Designing a minibinder against a PB1 domain-containing protein

A binder for this site on a PB1 domain-containing protein from Asteroideae had to accommodate exposed aromatic and aliphatic side chains interspersed with charged ones. Covering nonpolar surface is usually favorable, but burying a polar group costs it its water, so each position posed a choice between packing and polar pairing.

Target sequence: MTTLSSSNKKIKFHYGYGGTITPSKNGGKLRYEGGTNGIMKMDRGITYTELVVKLWDVCGPSMRLRCKLPHDDLDSLVHVWSDEDLAYVLEEYDQCSEDLKIRAILDDTLRFS

Starting binder, 63 residues: SRRRRREVLIYLQEILYVAAKFEFSEKTKKGILEVLEEIAEEFPDDKDVKKYISLIKKELSKQ

In silico complex, binder last:
Amino acid sequence: MTTLSSSNKKIKFHYGYGGTITPSKNGGKLRYEGGTNGIMKMDRGITYTELVVKLWDVCGPSMRLRCKLPHDDLDSLVHVWSDEDLAYVLEEYDQCSEDLKIRAILDDTLRFS
Amino acid sequence: SRRRRREVLIYLQEILYVAAKFEFSEKTKKGILEVLEEIAEEFPDDKDVKKYISLIKKELSKQ
Repeated sequence: MTTLSSSNKKIKFHYGYGGTITPSKNGGKLRYEGGTNGIMKMDRGITYTELVVKLWDVCGPSMRLRCKLPHDDLDSLVHVWSDEDLAYVLEEYDQCSEDLKIRAILDDTLRFS
Repeated sequence: SRRRRREVLIYLQEILYVAAKFEFSEKTKKGILEVLEEIAEEFPDDKDVKKYISLIKKELSKQ
């Protein structure tokens, strides 16, 4: 029996920007080092537009959102541009037994081509 | 590069989309205008980039 109980639940974004993705000594795993990191809590039902407004207010309006899926490493981030993209990421976390703490890396549009 | 231009256009479209739905704080509006200035310098002769920048500025003026 599948139980859905998340409609009023909070989610957390563990976000970082301005840092670097570096390999670990044990191979296969990557780490996000440095930069500015934080946790932002919000309602599970947040829309993409509401989310990016919150992120831009904190991190600056040049930031673009990427999320790590629960079973991926930092080399396989998903760009989130829409409610559909956000829903996809959240559904992947819902299928995992882990807490709804989404790993997010923000890219500065002005910094890189 | 063509990929950089494409990414910039997607970003500008997202700014415009969000600006049409939500009022930004004055701090965020100022930040957006600074971002637009940087992008305009990067693509000074690009008609599509200029068009989106103009549309975003118009939308921000309504807020």

The binder's first helix lay along target Y48, T49, W56 and W81, while its second passed target D57, P61, S62 and L110. All structures and binding outcomes here were computed, and none was measured. A script chose the replacements, and each candidate was built from and compared with the reference, the best design up to that point.

1. The first candidate changed K to R at position 21 and T to A at position 28. Predicted binding was much weaker. In the first helix, K21 had only grazed target T49, whereas T28 in the second had hydrogen-bonded to target D57. Alanine cannot make that bond, a plausible cost, but the candidate had no reliable pose in which to check. The starting design remained the reference.

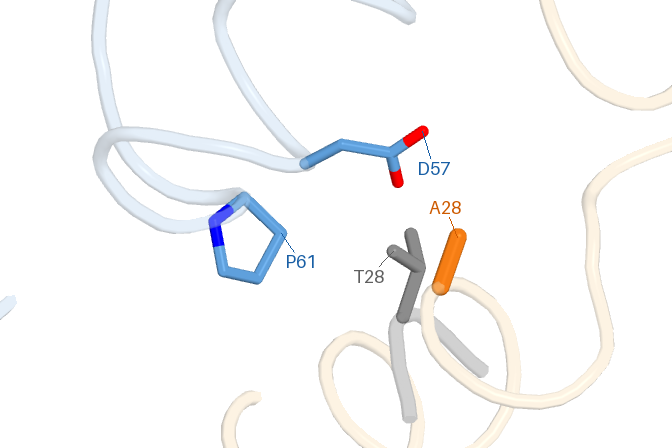
T to A at position 28 near target D57 and P61, with the old side chain gray, the new one orange and target residues blue. Here and below, any dashes link polar atoms that lie close in one sampled model; the text follows the consensus of the predictions, so the two can differ.

2. Replacing E with V at position 14 and V with W at position 35 weakened predicted binding. E14, in the first helix, had hydrogen-bonded to target Y48; valine packed against target Y48 and W56 without that bond. Binder W35 extended from target S62 to L110 and R111, and further contacts appeared elsewhere. The extra packing may not have repaid the lost bond, and neither replacement was kept.

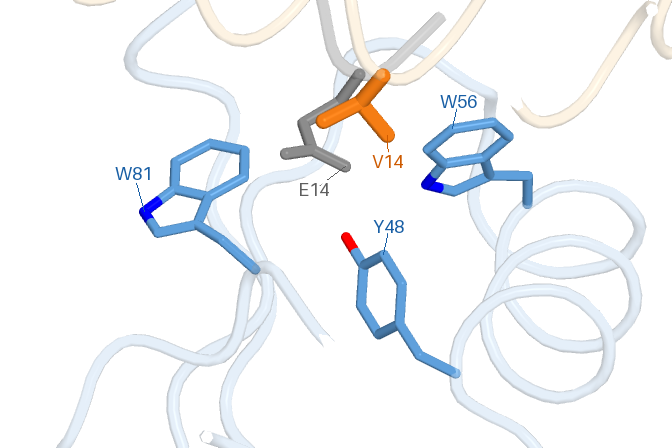
E to V at position 14, with target Y48, W56 and W81.

3. This candidate combined R to E at position 4, Y to L at position 11 and V to I at position 18. Predicted binding was much stronger. Binder E4 lost arginine's hydrogen bonds to the backbone of target T109 and F112. L11 gave up tyrosine's bond to the target P61 backbone but still packed against S62 and T109. The longer I18 added target V52 to its contacts with T49 and W56. A better nonpolar fit along the first helix may have outweighed the lost bonds, though no replacement was tested alone. All three entered the reference.

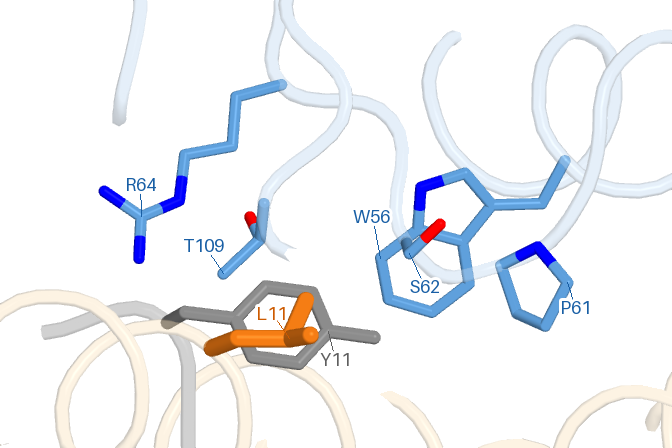
Y to L at position 11, with target W56, P61, S62, R64 and T109.

4. With E to F at position 14 and I to R at position 18, predicted binding became much weaker. No dependable pose emerged. Phenylalanine could not reproduce the hydrogen bond to target Y48, and arginine brought a charge where isoleucine had met target V52 and W56. Either could have disrupted the interface, and both were discarded.

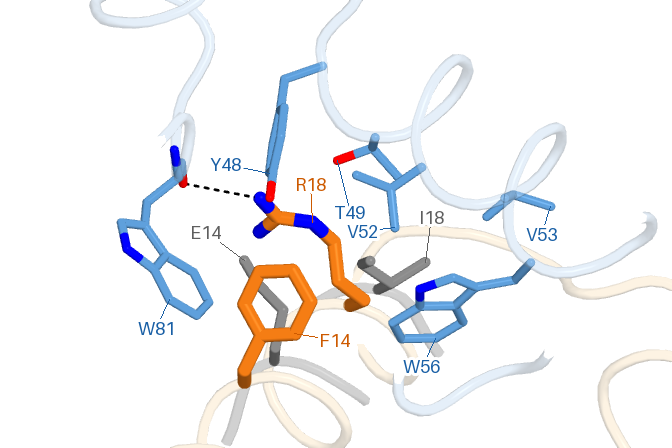
E to F at position 14 and I to R at position 18, with target Y48, T49, V52, V53, W56 and W81.

5. Next came E to T at position 14 and F to Y at position 22. Much weaker binding was predicted. The short threonine hardly reached target Y48, and binder Y22, in the loop after the first helix, kept target E50 and V53 but lost T49. The pose shifted, moving binder L11 from target S62 and T109 toward W56 and M63. Losing the bond to Y48 may have let the helix slide. The reference stayed unchanged.

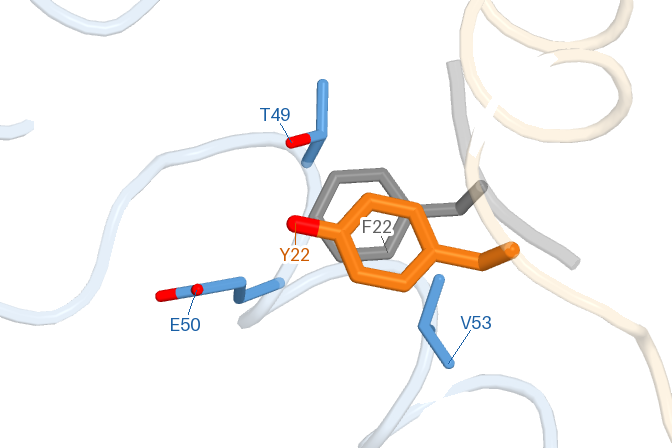
F to Y at position 22, with target T49, E50 and V53.

6. Changing E to A at position 14 and I to T at position 15 left predicted binding much weaker. Alanine scarcely touched target Y48. Threonine still met target W56, but offered its ring a smaller, more polar partner. Binder I18 also lost target W56, and binder F22 lost target V53, suggesting a loosening of the whole patch. The pair was dropped.

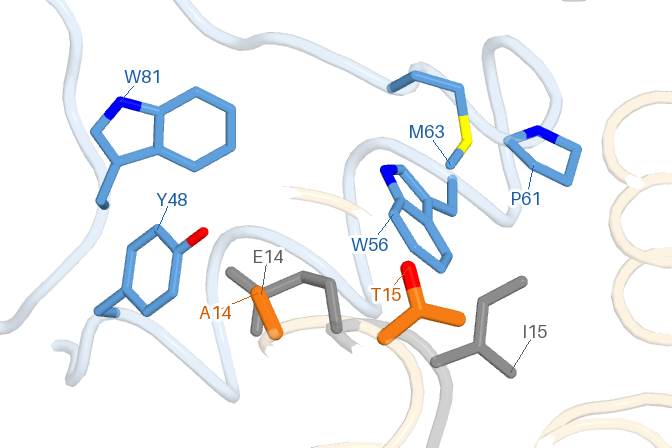
E to A at position 14 and I to T at position 15, with target Y48, W56, P61, M63 and W81.

7. The replacements were S to I at position 1, I to W at position 15 and T to H at position 28. Predicted binding was far weaker. In the reference, these binder residues had contacted target F112, W56 and D57, respectively. Tryptophan may have crowded W56, or histidine may have suited D57 poorly, but without a trustworthy pose the cause remained open. None was retained.

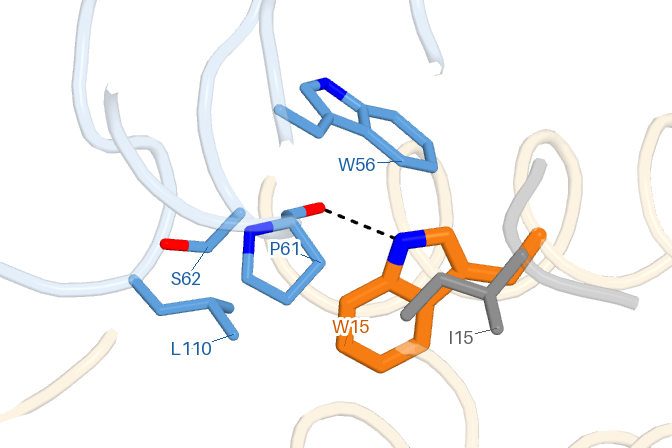
I to W at position 15, with target W56, P61, S62 and L110.

8. For L to Q at position 11 with E to D at position 14, the prediction was much weaker binding. Binder Q11 hydrogen-bonded to the target P61 backbone and touched L110, but left S62 and T109. The shorter D14 preserved the bond to target Y48 while exchanging W56 for W81. Hydrogen bonds alone were evidently insufficient, perhaps because leucine's packing or glutamate's reach also mattered. The reference stood.

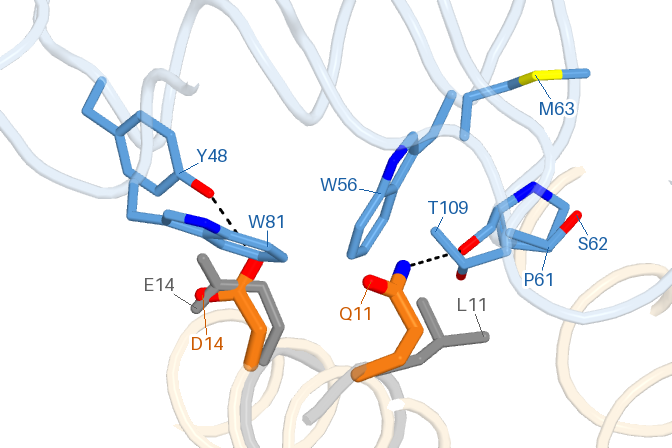
L to Q at position 11 and E to D at position 14, with target Y48, W56, P61, S62, M63, W81 and T109.

9. This candidate paired I to H at position 10 with F to Y at position 22. Predicted binding weakened sharply. Histidine still packed against target W81, although it is more polar than isoleucine, and tyrosine kept target T49 and V53 but lost E50. As in candidate 5, binder L11 moved toward target W56 and M63. The shared tyrosine was therefore suspect, though never tested alone. Both replacements were set aside.

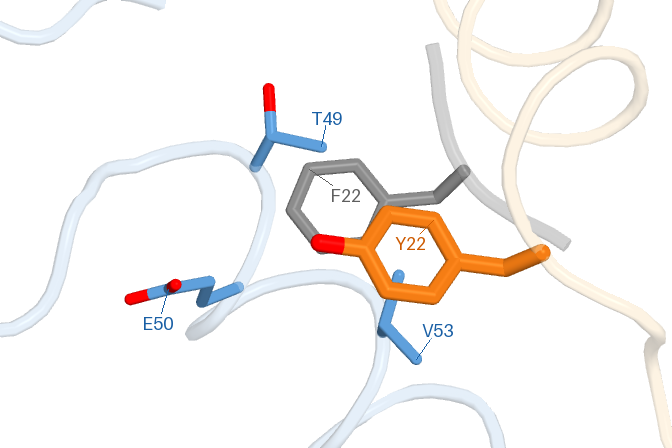
F to Y at position 22, with target T49, E50 and V53.

10. A single replacement, R to M at position 3, strengthened predicted binding. In the binder's N-terminal loop, arginine had formed a salt bridge with target D107, bonded to the D108 backbone and packed against T109 and L110. Methionine kept only L110, while binder E7 gained target F112. Exposed salt bridges often contribute little because water competes for both partners, so a nonpolar neighbor for L110 may have been worth more. This became the reference.

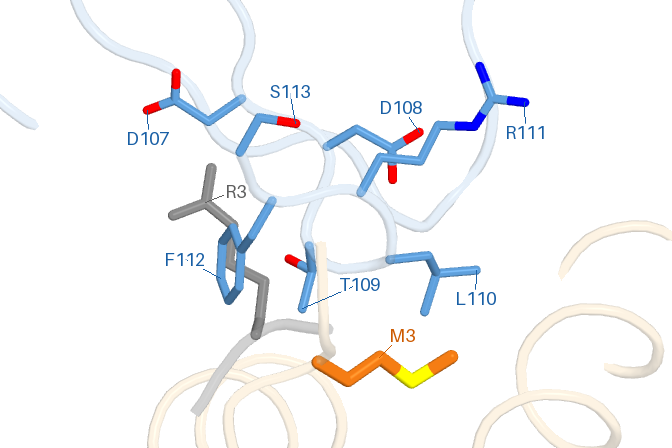
R to M at position 3, with target D107, D108, T109, L110, R111, F112 and S113.

11. After G to S at position 31, predicted binding was weaker. Glycine in the second helix had barely brushed target P61, whereas serine packed against it. The added contact may have meant crowding, or a hydroxyl pressed against a nonpolar ring. Glycine was retained.

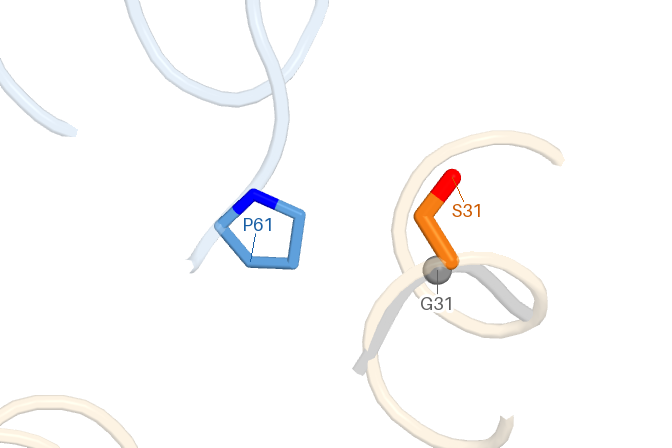
G to S at position 31, beside target P61.

12. Exchanging F for N at position 24 made predicted binding much weaker. From the loop between the first two helices, phenylalanine had covered target V53 and W56. The smaller, polar asparagine made no lasting contact, and the binder adopted a different pose. This isolated replacement suggested that the ring helped anchor the binder, and F24 stayed.

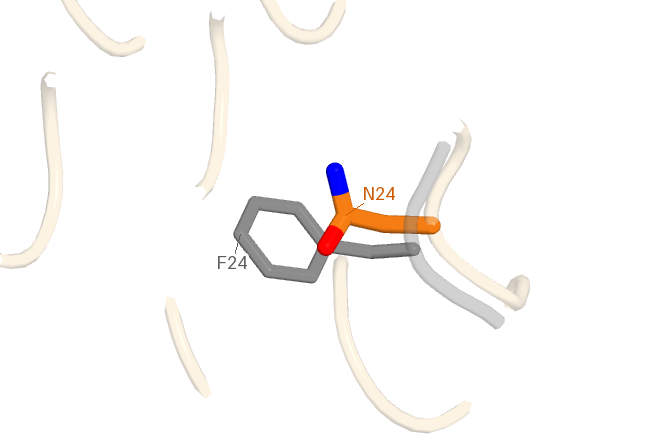
F to N at position 24, with the reference binder laid over the candidate's pose.

13. This candidate carried S to N at position 1 and E to I at position 7. Its predicted binding was weaker. Position 1 only skimmed target F112 and S113 with either residue. In the first helix, E7 had formed a salt bridge and a hydrogen bond with target R64; isoleucine packed against target T109 and F112 instead. Leaving R64 without a partner was the likelier cost, and neither replacement was kept.

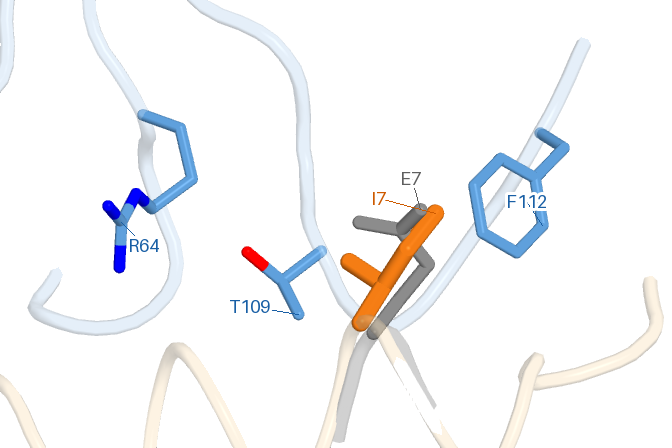
E to I at position 7, with target R64, T109 and F112.

14. With E to W at position 7 and Y to E at position 17, stronger binding was predicted. Tryptophan also gave up the salt bridge, but unlike isoleucine it packed against target R64, and it reached H79 and W81. A broad aromatic ring can suit both arginine and other rings. Binder Y17 had only grazed target T49, and E17 made no stable contact. Elsewhere, binder V35 gained target S62 and binder I18 lost target V52. W7 seemed the likelier contributor, but both replacements passed into the reference together.

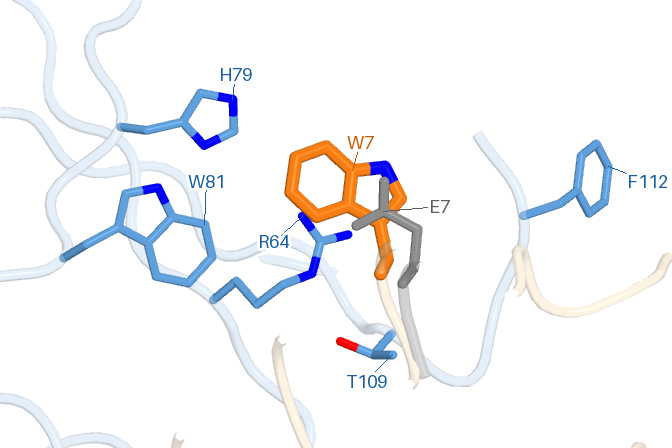
E to W at position 7, with target R64, H79, W81, T109 and F112.

15. Replacing I with T at position 39 left predicted binding essentially unchanged. Isoleucine in the second helix had packed against target L110, which threonine hardly touched. That contact appeared dispensable, possibly because binder M3 and E38 also met L110. The reference kept I39.

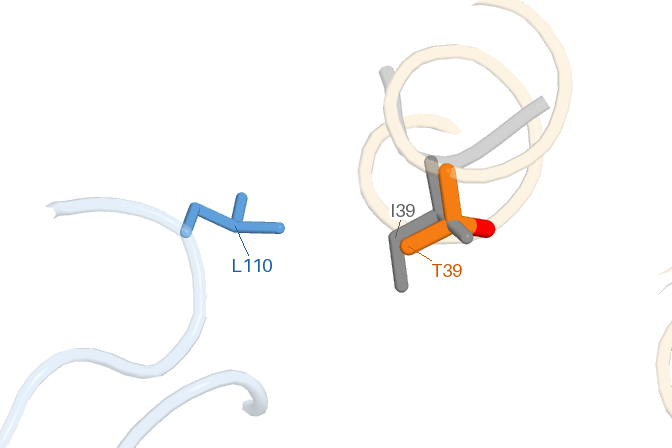
I to T at position 39, beside target L110.

16. Changing M to Y at position 3 and E to M at position 38 gave much weaker predicted binding. Both new side chains packed against target L110, as their predecessors had. Elsewhere, binder S1, W7 and V35 lost target F112, H79 and S62, respectively. The stiffer tyrosine may have disturbed the fit, but the contacts did not clearly explain so large a loss. Neither replacement was adopted.

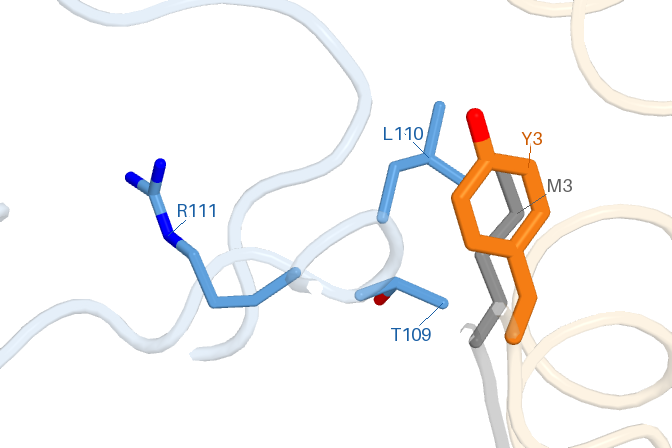
M to Y at position 3, with target T109, L110 and R111.

The best design overall was candidate 14, which differed from the start by M3, E4, W7, L11, E17 and I18. Its interface was modelled with confidence, and its predicted binding was much stronger than the starting design's.

Final binder: SRMERRWVLILLQEILEIAAKFEFSEKTKKGILEVLEEIAEEFPDDKDVKKYISLIKKELSKQ

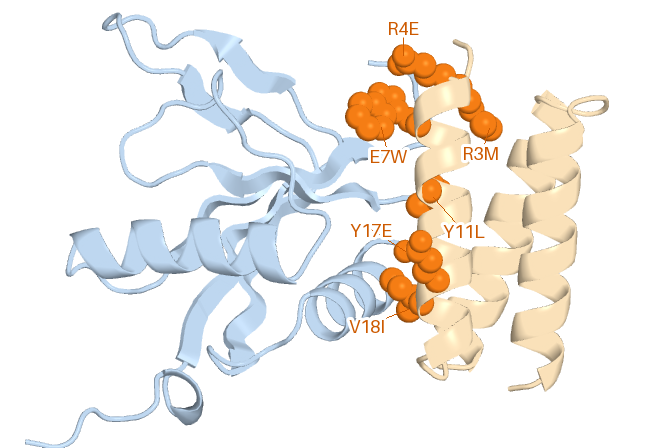
The final complex, with the target pale blue, the binder pale orange and side chains that differ from the start as orange spheres.

The predictions favored nonpolar cover for target T49, V53 and W56, supplied by binder I15, I18, F22 and F24, with the clearest evidence for F24. They also favored methionine at position 3 against target L110, leucine at 11 against target S62 and T109, and tryptophan at 7 against target R64, H79 and W81, beside binder I10. Among polar contacts, they favored keeping binder E14 bonded to target Y48 and binder T28 to target D57. Apart from M3 and F24, these preferences rested on combined replacements.

The predictions disfavored polar substitutes in the nonpolar patch, tyrosine at position 22, tryptophan at 15 and any tested substitute for E14, though these too were mostly judged in combination. Position 31 did better as glycine than as serine beside target P61, while position 39 tolerated threonine. Overall, the predictions favored side chains of fitting size and polarity over simply adding contacts or hydrogen bonds.